# Side-chain changes in a minibinder against a Solobacterium PTS EIIA protein

The starting design is a 64-residue minibinder that lays its first and third helices against a largely helical surface of its target, a PTS EIIA type-4 domain-containing protein from Solobacterium. All structures and binding effects described here are computed, not measured.

Target sequence: MTQIVLCGHGHYGTSTLESIHMLAGDVDSYSAVDFTKEMDMNQLQAEIEKLLHAFKDETILFVCDIANGTPFKICCMETTMHANVYVLAGVNLAAILETVFGDKDDLHALISTMENVTKESILSYPKK

Starting design: DPFLTPNQRMLERFLKALRELFGYVDPKMEARLRRAAADPGMSVEAFIQELRKAAMVYRKANPS

Structure prediction before any mutation:
Amino acid sequence: MTQIVLCGHGHYGTSTLESIHMLAGDVDSYSAVDFTKEMDMNQLQAEIEKLLHAFKDETILFVCDIANGTPFKICCMETTMHANVYVLAGVNLAAILETVFGDKDDLHALISTMENVTKESILSYPKK
Amino acid sequence: DPFLTPNQRMLERFLKALRELFGYVDPKMEARLRRAAADPGMSVEAFIQELRKAAMVYRKANPS
Repeated sequence: MTQIVLCGHGHYGTSTLESIHMLAGDVDSYSAVDFTKEMDMNQLQAEIEKLLHAFKDETILFVCDIANGTPFKICCMETTMHANVYVLAGVNLAAILETVFGDKDDLHALISTMENVTKESILSYPKK
Repeated sequence: DPFLTPNQRMLERFLKALRELFGYVDPKMEARLRRAAADPGMSVEAFIQELRKAAMVYRKANPS
């Protein structure tokens, strides 16, 4: 089973999770870790380690707000030490919502879907 | 590589990630980690903690 962990700056994690609950109801495979301005990097590392322990027998996909930020880099370093950890950054809410009804046991397909939905769901109005 | 231990294989992935994410690998830190990875008394759990400590030094130099 794949656990999706929303991890980003400020309240990206908890706010995104709240939106998922609003739009798709209560789902069990989604959790959040926030990197707020009151935290240092050791505290963020510790929160991530708690989730790694809790989900040690599952696949973990960290979904980060921006590539190359502190949450992203901490999670990426953990992939080198744990075979069950994967990281994706920069996808939008539509992409994350798409995973609620997707097959979370095929991680490559899940990541490809999120990338495609992100690209295809960007729209401006009026049209250019 | 079939001749590498689990800790040594983990270190190669870790060093690759440091180069990709931070652009460099400190030679003194690399040498220390290579000695630790080759130590038959170093458990996987203990080595993970050594890697986490090393990674934090890089993050403190480049906070975001």

Binder Phe14, Ala17 and Leu18 surround target Met77, while binder Met10, Ile48, Leu51 and Arg52 surround target Met81. The end of helix 3 reaches target Met41, and the tail hydrogen-bonds to target His9 and Thr70. Each step changes the working design, the best binder so far, and is compared with it.

## 1. Arg52Asn

Arg52, in helix 3, forms salt bridges with target Glu49 and Glu78, hydrogen-bonds to His82 and rests against Met81. Its replacement by asparagine is predicted to be deleterious. Asn52 hydrogen-bonds to target Gln45 and Glu49, which probably cannot make up for the lost charge pairing.

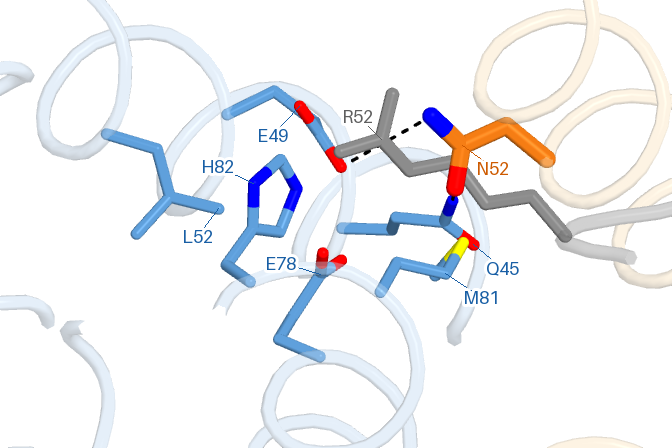
Arg52Asn (old side chain gray, new orange) with target Gln45, Glu49, Glu78, Met81 and His82 (blue). Throughout, dashed lines are the polar contacts of just the one model drawn; the description keeps to bonds found in a majority of the models.

## 2. Met10Val/Leu18Gly

In helix 1, Met10 contacts target Met81 and Leu18 contacts target Met77. The double change is far inferior by the score. Both smaller residues only graze the target. Lost packing and glycine's poor helix propensity are plausible causes, though neither change is tested alone.

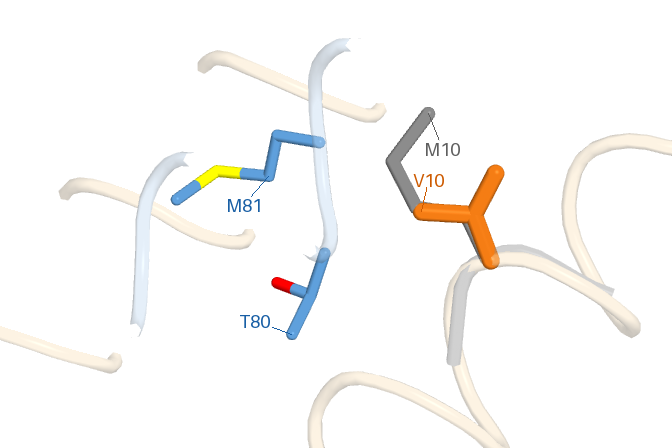
Met10Val beside target Thr80 and Met81.

## 3. Pro63Val

Pro63, in the tail, brushes target Thr70. Valine is predicted to be neutral and is not retained. It makes no persistent target contact, suggesting that this side chain contributes little.

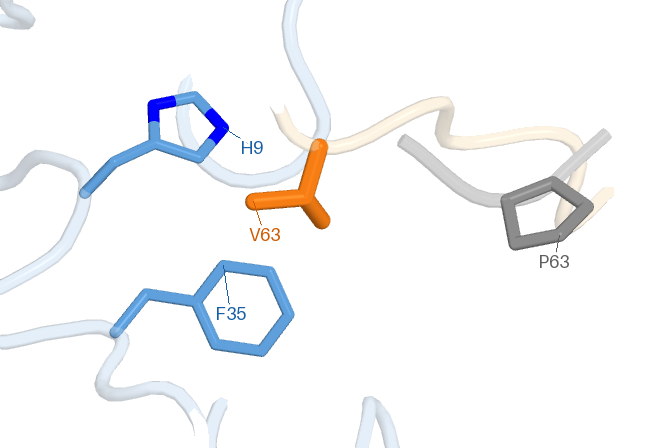
Pro63Val near target His9 and Phe35, with the old binder superimposed on the new pose.

## 4. Leu51Asp/Ser64Asn

Leu51 of helix 3 lies against target Met81, and the terminal Ser64 hydrogen-bonds to target His9 and Thr70. Together the changes are predicted to be deleterious. The binder adopts a different pose, with Asp51 bonding to target His9 and Thr70 and Asn64 disengaged. A charge in the methionine-binding patch may disfavor the original pose, although the effects of the two changes cannot be separated.

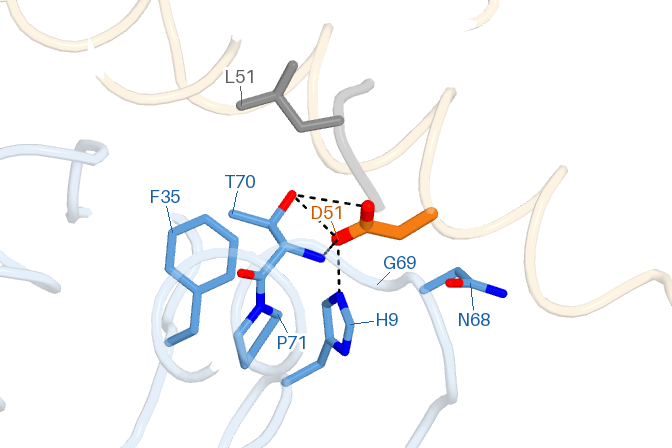
Leu51Asp with target His9, Gly69 and Thr70, the old binder overlaid on the new pose.

## 5. Met56Lys

Met56, in helix 3, spans target Met41, Asn42 and Gln45. By the score, lysine is inferior. It keeps only the Asn42 contact, so an uncharged side chain probably covers this surface better.

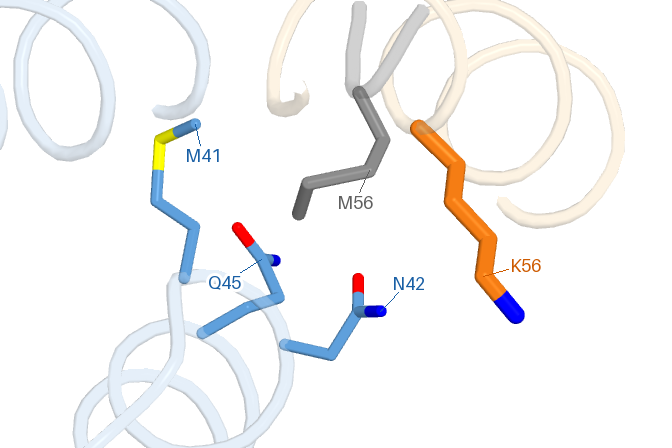
Met56Lys with target Met41, Asn42 and Gln45.

## 6. Phe22Tyr

Phe22, in helix 1, leans on target Lys73. Adding a hydroxyl is predicted to be beneficial, and Tyr22 enters the working design. The ring keeps the same partner, while binder Lys60 leaves target Met41 and Ser64 loses a bond to the target Thr70 backbone. These contacts do not explain the gain.

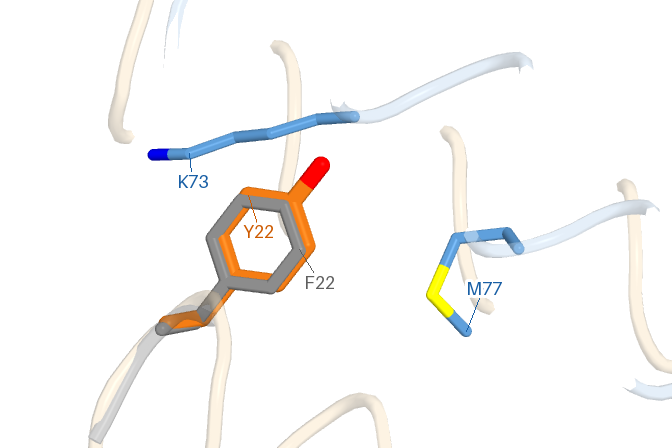
Phe22Tyr beside target Lys73 and Met77.

## 7. Tyr22Trp

Tyr22, which contacts target Lys73, becomes tryptophan. The change is predicted to be strongly deleterious. Trp22 also reaches target Met41 and Ile74, but binder Arg59 loses its contact with Ile74 and the tail loses a hydrogen bond. The larger ring may crowd its neighbors.

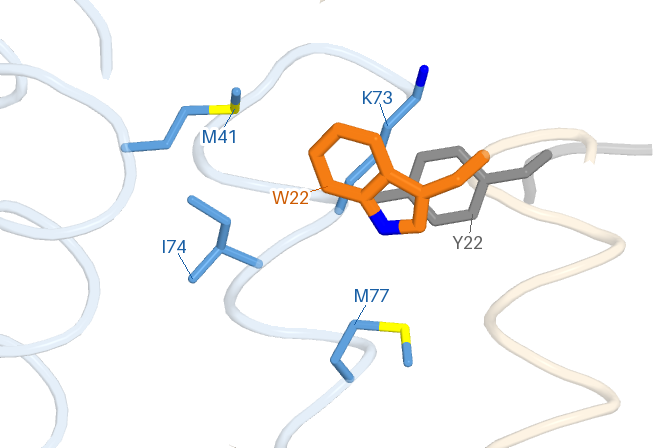
Tyr22Trp with target Met41, Lys73, Ile74 and Met77.

## 8. Ala55Lys

Ala55, in helix 3, makes only marginal contact with target Met77. The lysine variant is far inferior by the score, despite packing against Met77, hydrogen-bonding to target Gln45 and forming a salt bridge with Glu78. Burying a long, charged side chain here may cost more than those interactions return.

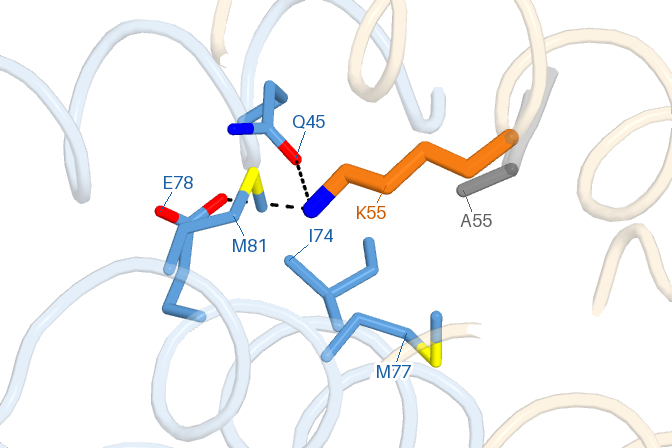
Ala55Lys among target Gln45, Met77 and Glu78.

## 9. Arg13Tyr/Ala17Ser

On helix 1, Arg13 lies along target Thr80 and hydrogen-bonds to its backbone, while Ala17 touches target Met77. A strongly deleterious effect is predicted for the pair. Both new residues keep their packing partners, but the backbone bond disappears. That loss, a polar serine beside methionine, or both could be responsible.

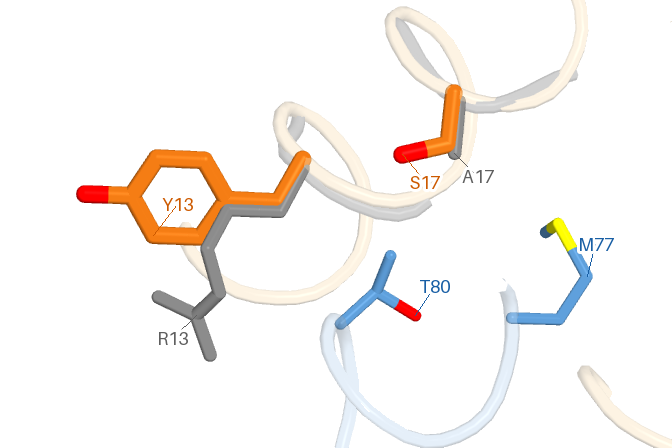
Arg13Tyr/Ala17Ser with target Met77 and Thr80.

## 10. Glu50Ile/Arg59Ile

In helix 3, Glu50 has no persistent target contact, whereas Arg59 packs against target Met41 and Ile74 and hydrogen-bonds to Gln45. The variant is superior by the score, and both changes are carried forward. Ile59 keeps the packing without the hydrogen bond, and Ile50 stays off the interface. Binder Phe14, Ala55 and Lys60 gain contacts with target Met81, Met77 and Met41, respectively, while binder Leu21 loses its backbone bond to target Lys73. Closer nonpolar packing may explain the gain, which cannot be assigned to either change alone.

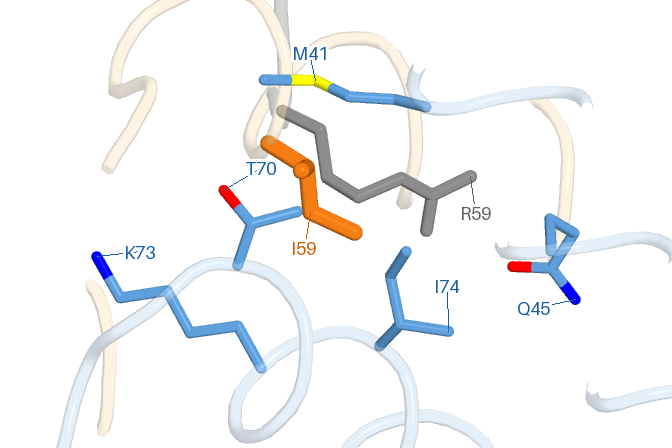
Arg59Ile with target Met41, Gln45, Lys73 and Ile74.

## 11. Phe14Leu/Ser64Leu

Phe14 of helix 1 now bridges target Met77 and Met81, and Ser64 hydrogen-bonds to target His9, Asn68 and Thr70. Two leucines here are predicted to be strongly deleterious. Leu64 retains only the bonds made by its backbone. Leu14 scarcely reaches the target, and binder Ala17 and Leu18 lose Met77, suggesting that the hydrophobic center loosens, although the tail may also contribute.

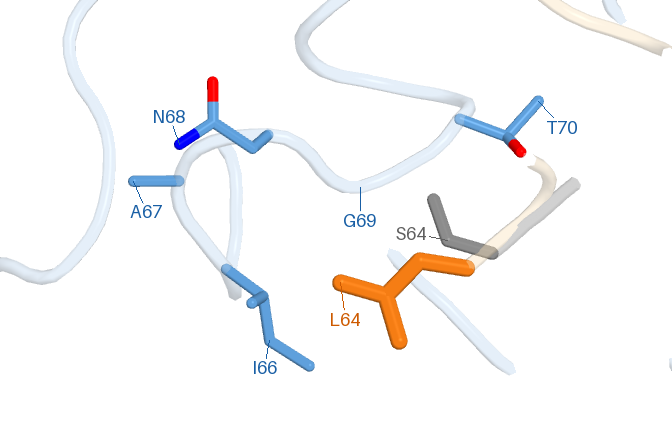
Ser64Leu beside target Asn68, Gly69 and Thr70.

## 12. Ala17Arg

Ala17 sits against target Met77. Arginine is predicted to be neutral, so alanine stays. Arg17 contacts target Cys76, Met77 and Thr80 and hydrogen-bonds to Thr79 and the Cys76 backbone. The cost of ordering a flexible side chain may cancel these additions.

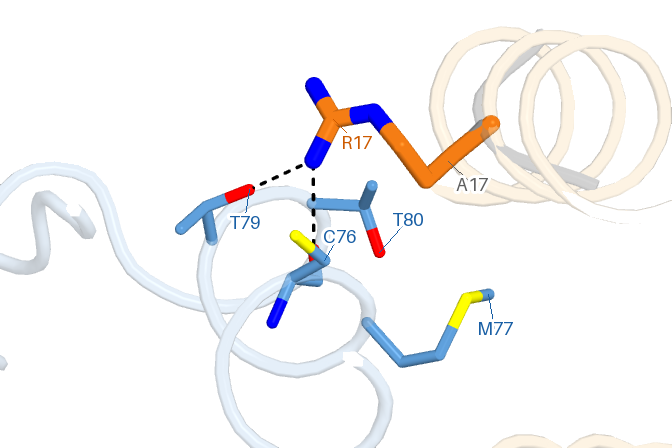
Ala17Arg with target Cys76, Met77, Thr79 and Thr80.

## 13. Ile48Leu

Ile48, in helix 3, abuts target Met81. Its isomer leucine is far inferior by the score. Leu48 still contacts Met81, and the contacts offer no explanation for so large an effect.

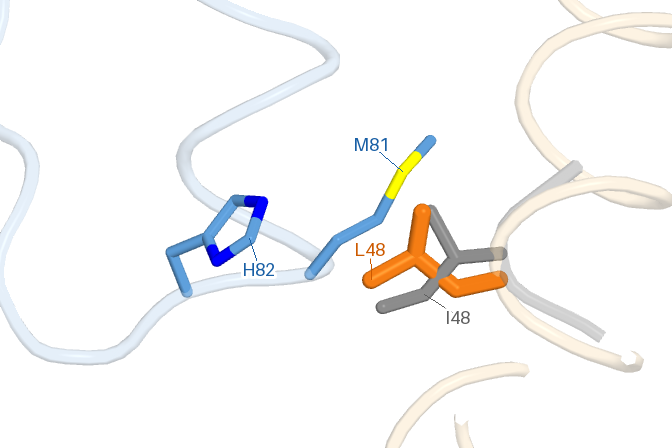
Ile48Leu beside target Met81 and His82.

## 14. Tyr22Phe

Tyr22, resting on target Lys73, reverts to the starting residue. The change is predicted to be beneficial and joins the working design. Phe22 keeps the Lys73 contact, binder Ile59 shifts from target Met41 to Lys73, and the backbone of binder Asn62 bonds to that lysine too. Since step 6 favors tyrosine, the preference apparently depends on the changes made in step 10.

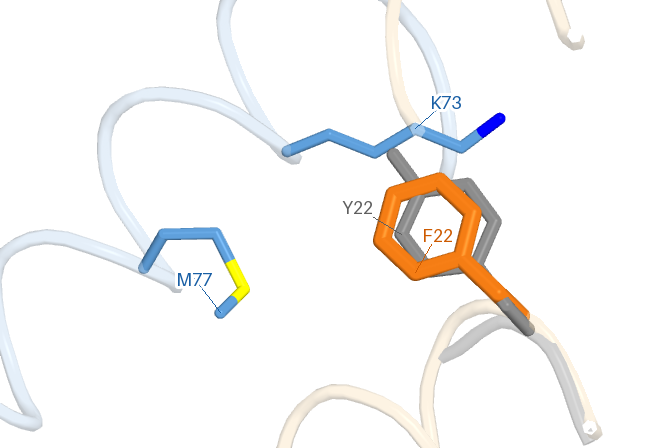
Tyr22Phe with target Lys73 and Met77.

## 15. Leu21Ile

Leu21, in helix 1, skims target Asn68, Phe72, Cys76 and Met77. Isoleucine is about equivalent by the score and is not adopted. It settles against Cys76, a contact that seems too peripheral to matter.

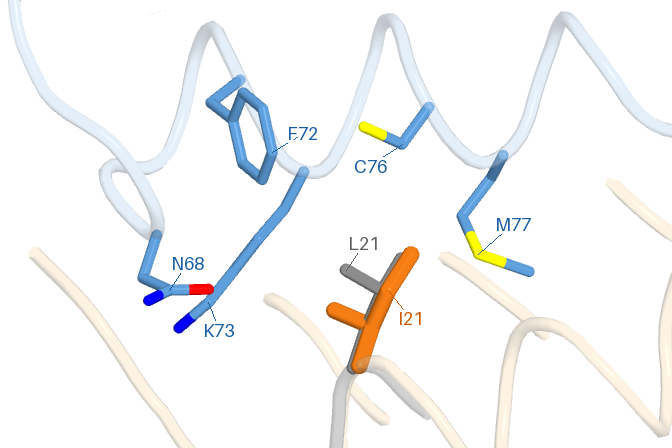
Leu21Ile near target Asn68, Phe72, Cys76 and Met77.

## 16. Phe14Leu/Leu21Tyr

Phe14 contacts target Met77 and Met81, while Leu21 lies loosely near target Phe72 and Cys76. This combination is predicted to be strongly deleterious. Tyr21 packs against Phe72, Cys76 and Met77, but Leu14 loses Met81 and binder Leu18 loses Met77. The parallel with step 11 points toward Phe14Leu, though neither step isolates it.

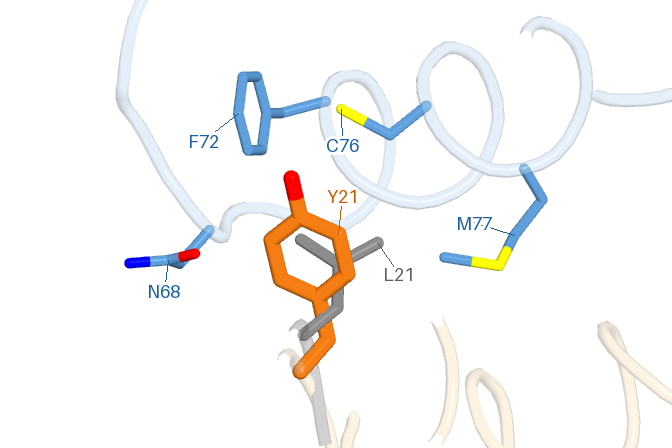
Leu21Tyr with target Asn68, Phe72, Cys76 and Met77.

## 17. Ile48Lys

Ile48, against target Met81, becomes lysine. The predicted effect is neutral, and isoleucine remains. Lys48 preserves the packing and hydrogen-bonds to the Met81 backbone, while binder Gln49 gains a bond to target Glu49. Lysine's aliphatic stem may stand in for isoleucine, but the leucine result suggests that hydrophobicity alone is insufficient.

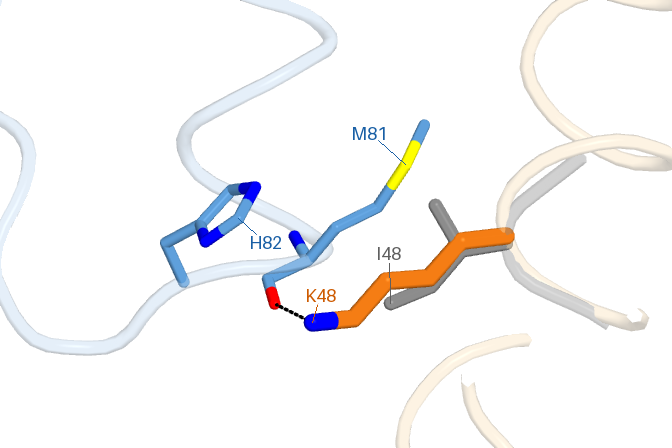
Ile48Lys beside target Met81 and His82.

## 18. Ile59Glu

Ile59 rests on target Lys73 and Ile74. Glutamate is inferior by the score. It forms a salt bridge with Lys73, touches target Met41 and hydrogen-bonds to Thr70, while binder Ser64 loses its backbone-to-backbone bond with Thr70. The new polar contacts probably fail to repay this loss and the lost Ile74 packing.

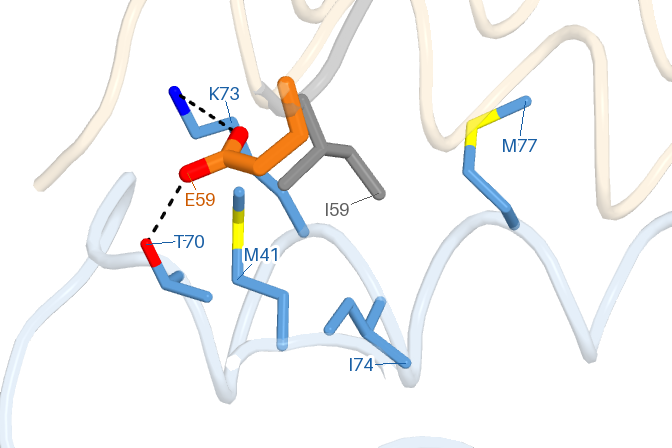
Ile59Glu with target Met41, Thr70, Lys73 and Ile74.

## Final design and target preferences

The best design is that of step 14. It differs from the start only by Glu50Ile/Arg59Ile, is far superior to it by the score, and has a confidently predicted interface.

Final design: DPFLTPNQRMLERFLKALRELFGYVDPKMEARLRRAAADPGMSVEAFIQILRKAAMVYIKANPS

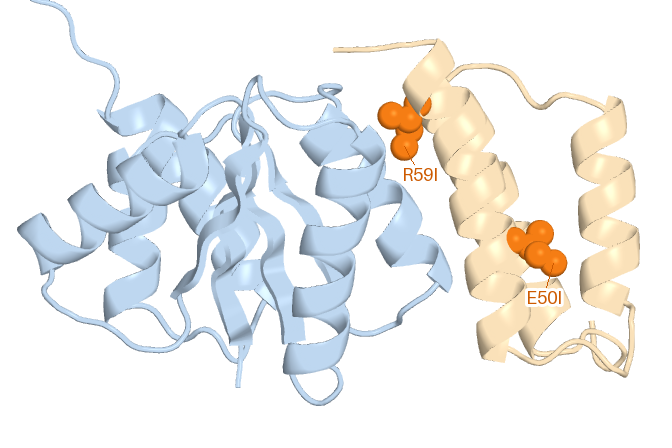
The final complex, with the target pale blue, the binder pale orange and the changed side chains, Ile50 and Ile59, as orange spheres.

The predictions favor a closely fitted nonpolar surface around target Met77 and Met81, supplied by binder Met10, Phe14, Leu18, Ile48 and Leu51, with a small residue at position 55. At the rim, they favor binder Arg52 paired with target Glu49 and Glu78, and possibly the hydrogen bonds from binder Arg13 to target Thr80 and from binder Ser64 to the target Thr70 loop. Near target Met41, Lys73 and Ile74, the preferred binder residues are the uncharged Met56, Phe22 and Ile59, the last introduced together with Ile50.

Binder positions 17, 21 and 63 allow some variation, and position 48 accepts lysine but not leucine. The predictions argue against shrinking the central hydrophobic residues, placing tryptophan at 22, or introducing charge at 55, 56, 59 and probably 51. Added hydrogen bonds or salt bridges do not by themselves improve predicted binding.